Student: What is the target, and where does the binder sit?

Tutor: It is a PEBP family protein from Candidatus Berkelbacteria. The site combines strand residues with several proline-rich loops. A prediction model supplies every structure and binding outcome here; none is measured.

Student: The target sequence is: MKLVSSDFQNNGELPAKFTCDGEGIWPNLQWSEFPAETKSFTFYLYDPDAPSGNFIHWFLINIPKEIVEIKSDEKPTCDELSNSSGKVGWYPPCPPSGKHRYVFEIFALSVEKLNISEIKNKTDLSSYILDSAQIIGLYQRK

The starting design, a 65-residue minibinder, is: QYSEKEEKIAKEYVEYYKKDNPDAETFDFNKAKDSLIQFLLMNGVEDAEKKVKVYEKMIKEYFGQ

Structure prediction before any mutation:
Amino acid sequence: MKLVSSDFQNNGELPAKFTCDGEGIWPNLQWSEFPAETKSFTFYLYDPDAPSGNFIHWFLINIPKEIVEIKSDEKPTCDELSNSSGKVGWYPPCPPSGKHRYVFEIFALSVEKLNISEIKNKTDLSSYILDSAQIIGLYQRK
Amino acid sequence: QYSEKEEKIAKEYVEYYKKDNPDAETFDFNKAKDSLIQFLLMNGVEDAEKKVKVYEKMIKEYFGQ
Repeated sequence: MKLVSSDFQNNGELPAKFTCDGEGIWPNLQWSEFPAETKSFTFYLYDPDAPSGNFIHWFLINIPKEIVEIKSDEKPTCDELSNSSGKVGWYPPCPPSGKHRYVFEIFALSVEKLNISEIKNKTDLSSYILDSAQIIGLYQRK
Repeated sequence: QYSEKEEKIAKEYVEYYKKDNPDAETFDFNKAKDSLIQFLLMNGVEDAEKKVKVYEKMIKEYFGQ
């Protein structure tokens, strides 16, 4: 499975427009080379460099198998789960200090629908994951 | 008057702020606000967007403002 962006390279700089220092919109993300038996996708964005551990910036489930792209600032068909602020949706990168990794993950799942009430974090997906990919953007406030 | 938890969080943020801004003589709250709110969320502070003004005051006092 592959995950790429037209807006940044893996382990490259995340442009400020996708952060609290800019418009705060999300970048383009495209995935491919997933198993033929894939029934849905889950998308997960987190910051592993947060002092509290993994801060969740965006968590999308139930993305239909025919969707293979998140367009910049356009939500795909999905169910949005809570980010680590306790609100639903995108929380822009805004590291309190230093350069942080922002890990964009896509999971190809063996089921068409997850029950929203049963999913709290990505570890709840483990029995359904067929394949996964990630891309990492780096950001430090200027 | 601040709780022990609030003072600990503010002091920790000052250390992070100084690491990124080693020559800072003042706290630039307008620039820092969004990252301070995120830091408060990371530390389990409820209503971080409302409470950020309390932390602004504490941090500015640390800088003598």

Round one is D34P, in the binder's second helix, where Asp34 rests against target Cys20. How does predicted affinity change?

Tutor: It rises, making this the template, the best design so far and the base for the next mutation. Pro34 adds contact with target Cys94, and binder Phe39 reaches target Pro51. A nonpolar ring probably suits these cysteines better than a charge.

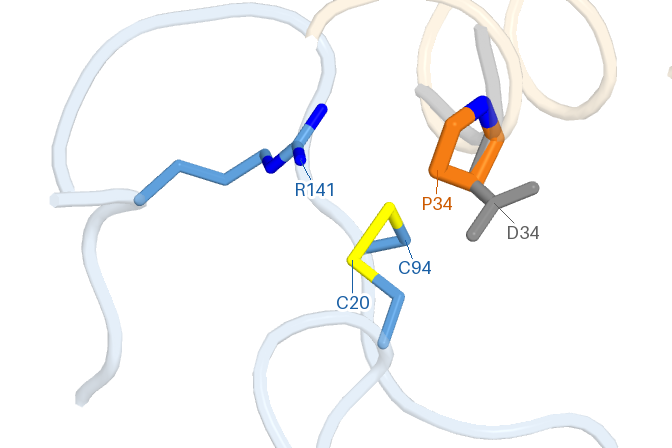
D34P beside target Cys20, Cys94 and Arg141, with the old side chain gray, the new orange and target residues blue. Dashes in these pictures mark polar contacts in a single prediction; only those that persist from model to model count as bonds in the text.

Student: Leu41, in the same helix, touches target Phe55, Ser85 and Tyr91. Should L41N be avoided?

Tutor: No, it boosts predicted binding and enters the template. Asn41 keeps Phe55 and Ser85 and hydrogen bonds to Tyr91, as binder Gln38 now does too. Binder Ser35 gains a bond to the target's Pro95 backbone, while Gln38 loses one to Cys94. The new polar pairings may explain the gain.

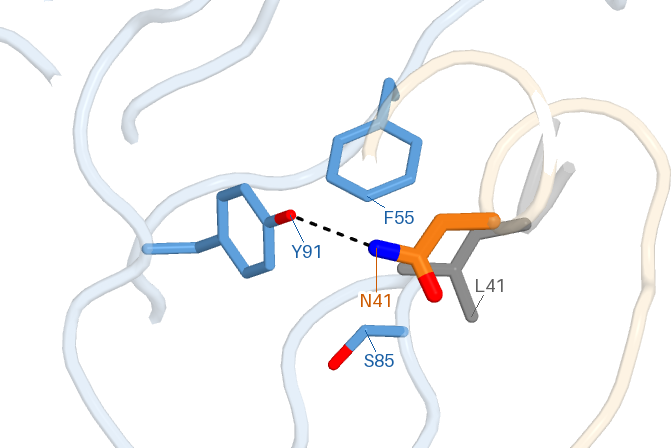
L41N with target Phe55, Ser85 and Tyr91.

Student: What happens with Y16N/N41V? Tyr16, in the first helix, lies against target Pro51 and Ser97, and Asn41 bonds to target Tyr91.

Tutor: Predicted affinity falls sharply, with no reliable placement of the binder, so the template stays. Valine cannot make that hydrogen bond and asparagine offers less packing surface, but either could be responsible.

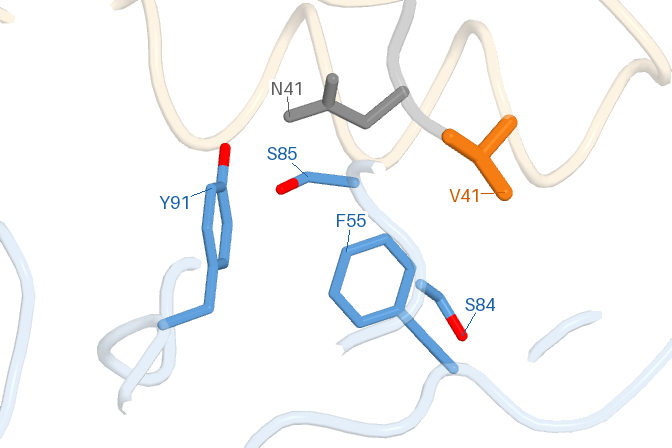
N41V with target Phe55, Ser84, Ser85 and Tyr91.

Student: Describe the effect of K31H/Q38M in helix two. Lys31 bonds to target Arg141 and Lys142; Gln38 touches target Phe55, Tyr91, Cys94 and Pro96.

Tutor: Predicted affinity rises, and both carry forward. His31 keeps both bonds, which involve backbone atoms. Met38 loses the hydrogen bond to Tyr91 but keeps the packing and adds target His57. Methionine plausibly suits this ring-lined patch, though the pair shares the credit.

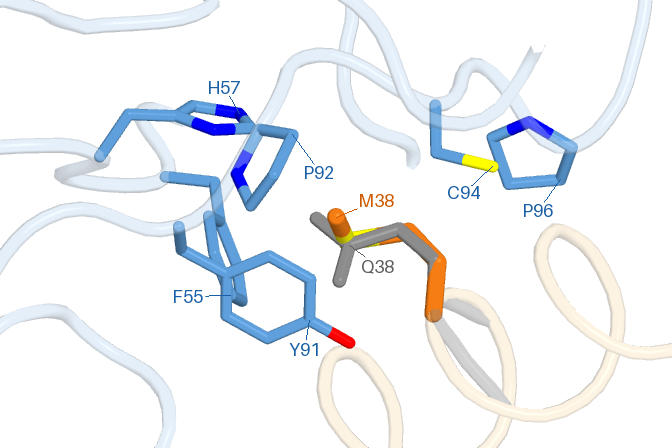
Q38M with target Phe55, His57, Tyr91, Pro92, Cys94 and Pro96.

Student: Should M38S be avoided, with Met38 sitting in that patch?

Tutor: Yes, predicted binding drops, so Met38 stays. Serine bonds to the target's Cys94 backbone but gives up the packing, suggesting that filling this space matters more than one hydrogen bond.

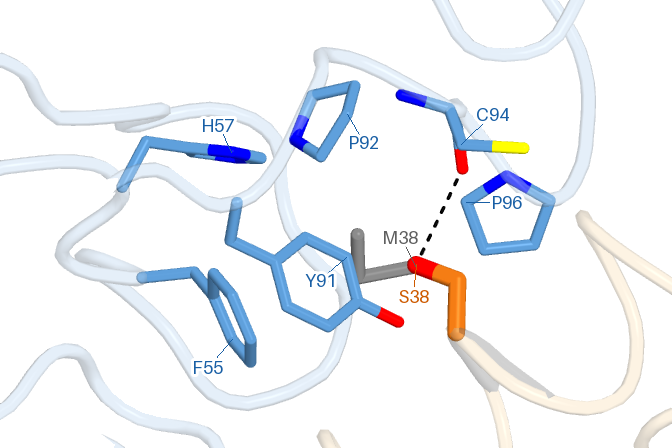
M38S with target Phe55, His57, Tyr91, Pro92, Cys94 and Pro96.

Student: Pro34 touches target Cys20, and Asn41 sits by target Phe55, Ser85 and Tyr91. What does P34R/N41D do to affinity?

Tutor: The prediction falls steeply and gives no dependable pose. Both mutations put charges against uncharged partners, which may be costly, and neither is kept.

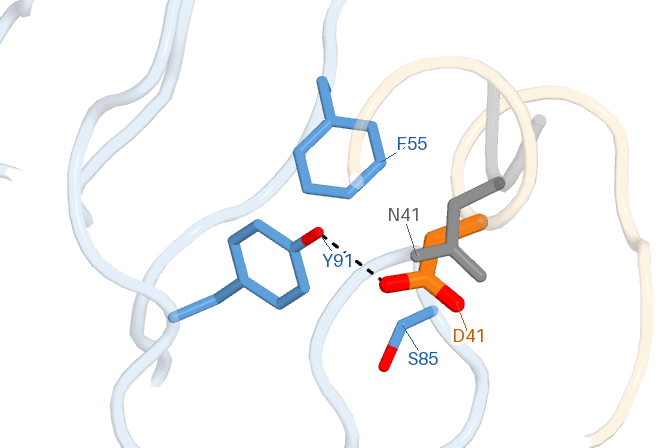
N41D with target Phe55, Ser85 and Tyr91.

Student: Describe Y16R/H31D/M42T. Tyr16 meets target Pro51 and Ser97, His31 bonds to target Arg141 and Lys142, and Met42, in helix two, contacts target Ala50, Phe55 and Pro96.

Tutor: Predicted affinity falls far below the template's, and the binding position is uncertain. Threonine may be too short to replace methionine, but three simultaneous mutations obscure the cause.

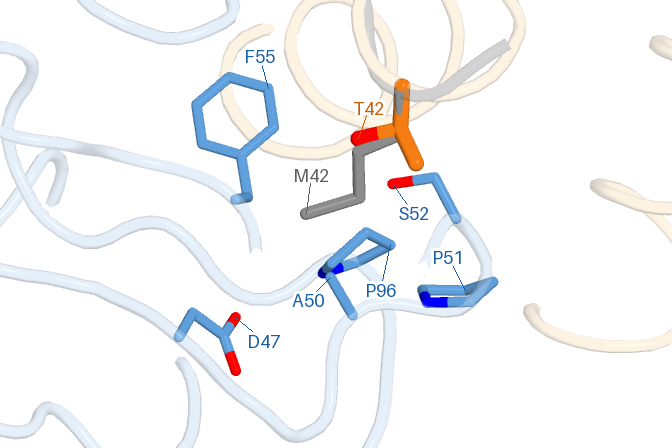
M42T overlaid on the template's pose, with target Asp47, Ala50, Pro51, Ser52, Phe55 and Pro96.

Student: Should D20E/M38E/D47S be avoided? Asp20, in helix one, bonds to target Ser97 and Gly98, Met38 fills the aromatic patch, and the binder's own Asp47, in a loop, has no steady contact.

Tutor: Yes, predicted binding drops heavily, without a trustworthy pose. Burying a charge at position 38 is a plausible cause, though it is not isolated.

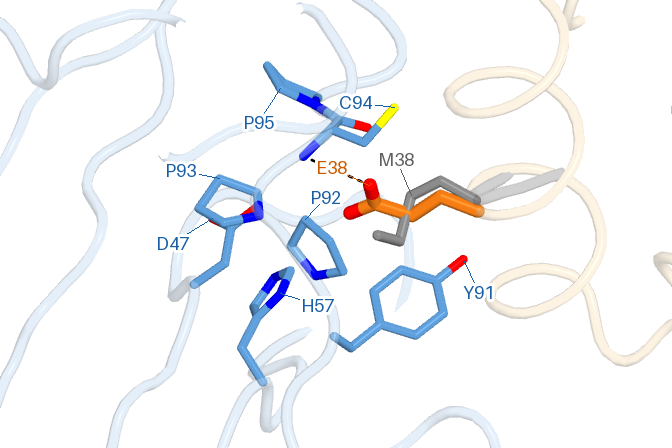
M38E with target Asp47, His57, Tyr91, Pro92, Pro93, Cys94 and Pro95.

Student: What happens when Y16S alone replaces the ring lying against target Pro51 and Ser97?

Tutor: Predicted affinity falls sharply. Ser16 only grazes Ser97, and binder Asp20 loses a hydrogen bond to that residue. Serine is probably too small to support this loop.

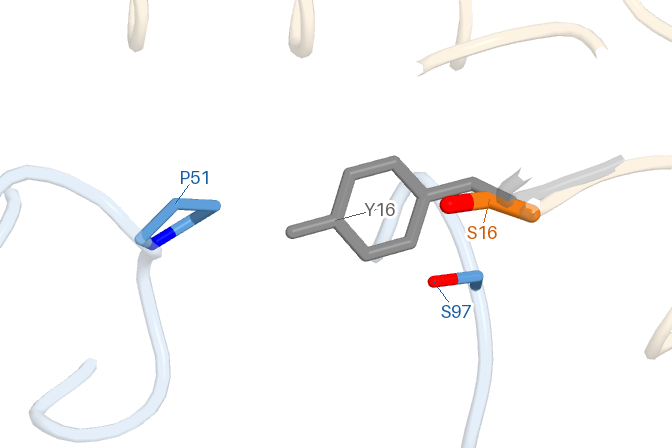
Y16S with target Pro51 and Ser97.

Student: Describe the change when Y16W replaces that same tyrosine.

Tutor: Predicted affinity again falls a long way, and no convincing pose emerges. Tryptophan may be too bulky here.

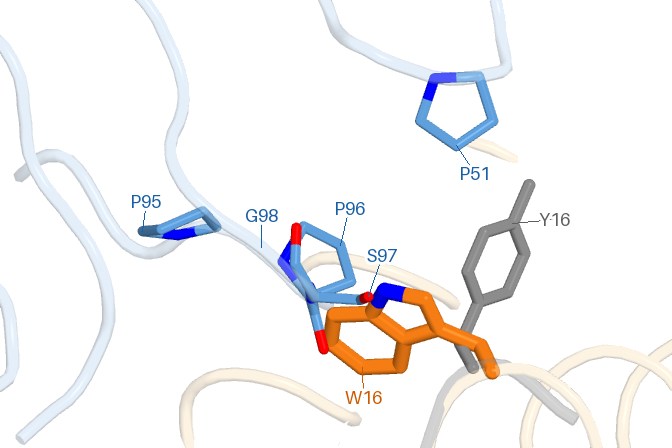
Y16W overlaid on the template's pose, with target Pro51, Pro95, Pro96, Ser97 and Gly98.

Student: Should Y16R/A32I be avoided? It changes that tyrosine and Ala32, in helix two, which just brushes target Arg141.

Tutor: Yes, predicted binding is much weaker, so the template stands. Arg16 keeps both of tyrosine's partners and Ile32 still brushes Arg141, but binder Asp20 loses its bond to target Ser97. That loss or the added charge may contribute; the contacts explain little else.

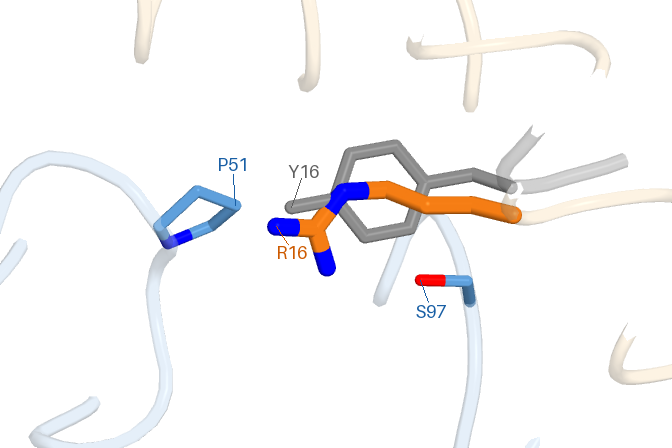
Y16R with target Pro51 and Ser97.

Student: What happens with Y13F/Y16L/K53E? Tyr16 touches target Pro51 and Ser97, while Tyr13 in helix one and Lys53 in helix three lack steady contacts.

Tutor: Predicted affinity rises, and all three join the template. Leu16 keeps only Ser97, Phe13 lightly touches target Pro96, and Glu53 has no steady partner. A medium-sized nonpolar residue seems acceptable at 16, but the gain cannot be assigned to one mutation.

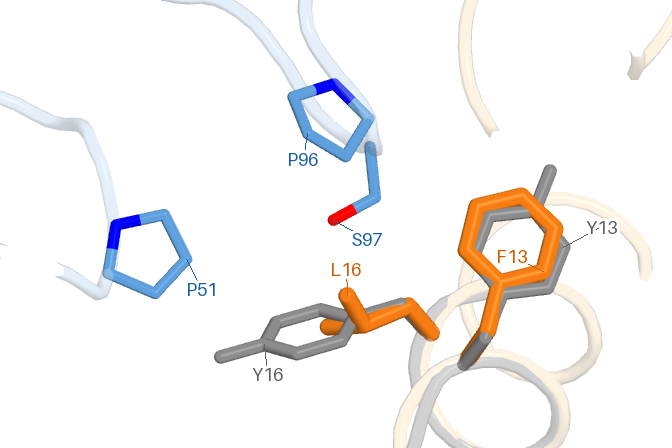
Y16L and Y13F with target Pro51, Pro96 and Ser97.

Student: Phe39, in helix two, leans on target Pro96. Describe the effect of F39V.

Tutor: Predicted affinity falls, so Phe39 stays. Valine still touches Pro96, and some neighbors gain contacts, but binder Ser35 and Met42 lose their hydrogen bonds to target Pro95 and Ser52. The larger ring may help seat the helix.

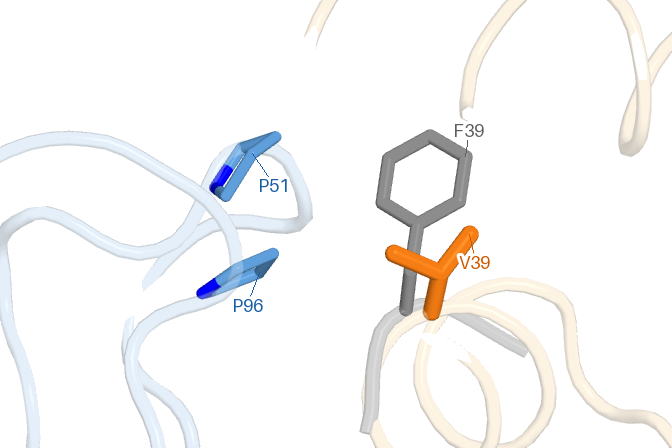
F39V with target Pro51 and Pro96.

Student: Should S35Y be avoided? Ser35, mid-interface in helix two, touches target Pro96 and bonds to target Arg141 and the Pro95 backbone.

Tutor: Yes, predicted binding drops greatly, leaving the pose unresolved. Tyrosine probably cannot fit where serine's small hydroxyl reaches both partners.

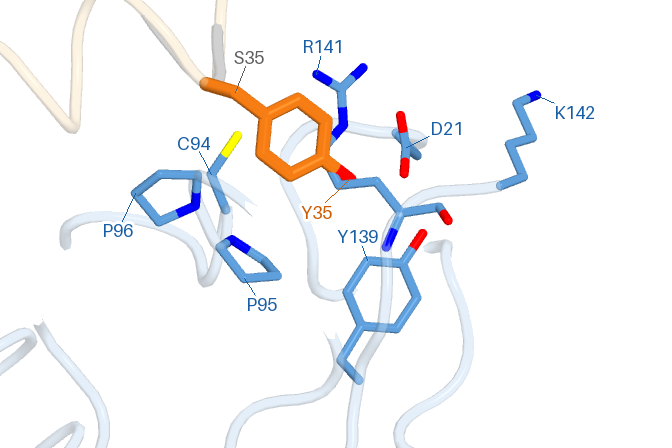
S35Y overlaid on the template's pose, with target Asp21, Cys94, Pro95, Pro96, Tyr139, Arg141 and Lys142.

Student: What happens with M42F/E49V? Met42 contacts target Ala50, Phe55 and Pro96, and its backbone bonds to target Ser52. Glu49, in helix three, skims target Lys87.

Tutor: Predicted affinity falls, and neither is kept. Phe42 adds target Pro51 but loses the Ser52 bond, Val49 has no steady contact, and binder Ser35 loses its bond to target Pro95. A rigid ring or the missing negative charge could be responsible.

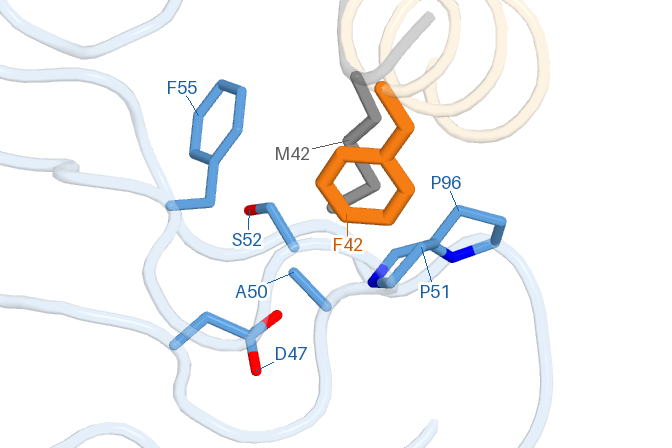
M42F with target Asp47, Ala50, Pro51, Ser52, Phe55 and Pro96.

Student: Describe E49Y alone, at that light contact with target Lys87.

Tutor: Predicted affinity falls sharply. Tyrosine skims Lys87 too, so contacts do not explain it. Glutamate's attraction to the lysine may matter.

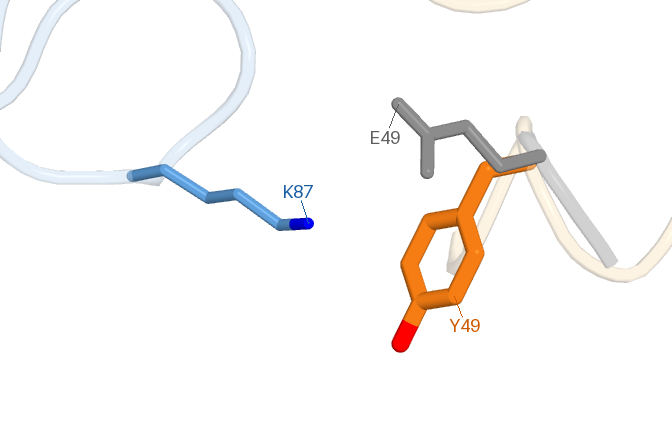
E49Y with target Lys87.

Student: Should P34A/F39A/E49P be avoided? These residues meet target Cys20, Pro96 and Lys87, respectively.

Tutor: Yes, predicted binding drops steeply, with no credible pose. The alanines remove packing surface and proline may disturb helix three, but their effects cannot be separated.

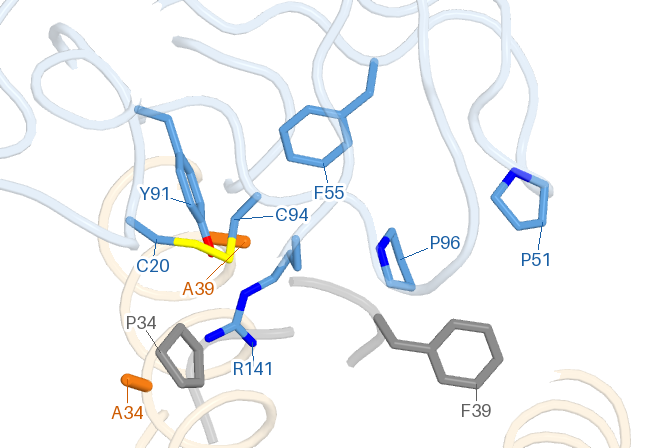
P34A and F39A overlaid on the template's pose, with target Cys20, Pro51, Phe55, Tyr91, Cys94, Pro96 and Arg141.

Student: What happens with M42H, where methionine meets target Ala50, Ser52, Phe55 and Pro96?

Tutor: Predicted affinity falls sharply, although histidine keeps those contacts and adds target Pro51. This largely nonpolar spot may prefer a flexible, hydrophobic chain to a polar ring.

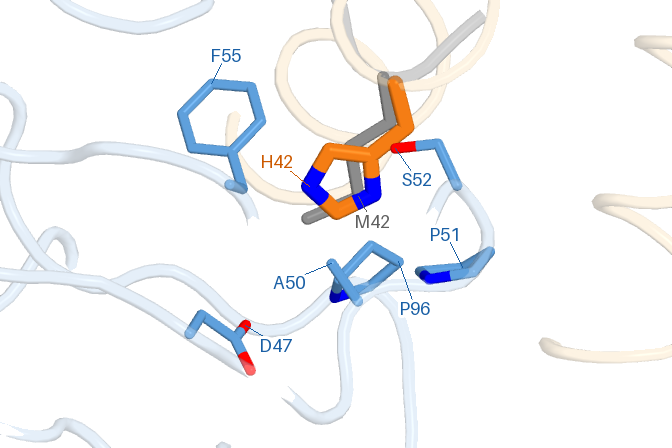
M42H with target Asp47, Ala50, Pro51, Ser52, Phe55 and Pro96.

Student: Which design comes out best?

Tutor: The round twelve template, carrying Y13F/Y16L/K31H/D34P/Q38M/L41N/K53E. It is predicted to bind far better than the start, with a confidently modelled interface.

Its sequence is: QYSEKEEKIAKEFVELYKKDNPDAETFDFNHAKPSLIMFLNMNGVEDAEKKVEVYEKMIKEYFGQ

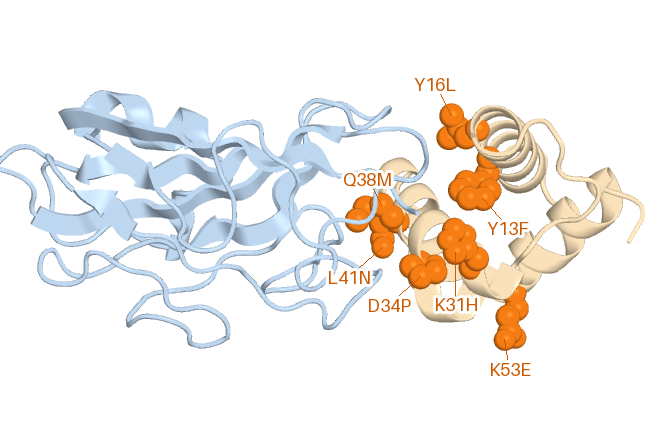
The final complex, with the target pale blue, the binder pale orange and side chains that differ from the start as orange spheres.

Student: So what does this target want from a binder?

Tutor: The predictions favor a second helix with nonpolar packing: Met38 and Met42 around target Phe55 and Pro96, Phe39 on Pro96, and Pro34 on Cys20. Hydrogen bonds complete that face, from small Ser35 to target Pro95 and Arg141, neutral Asn41 to Tyr91, and the His31 backbone to Arg141. In helix one, they favor Leu16, or the earlier tyrosine, against target Ser97, with Asp20 bonding to the Gly98 backbone. Glu49 is worth keeping despite its faint contact.

They disfavor shrinking 38 or 39, bulk at 35, rings at 42, and serine or tryptophan at 16. New charges at 16, 34, 38 and 41 also look unfavorable, though that evidence comes only from combined mutations.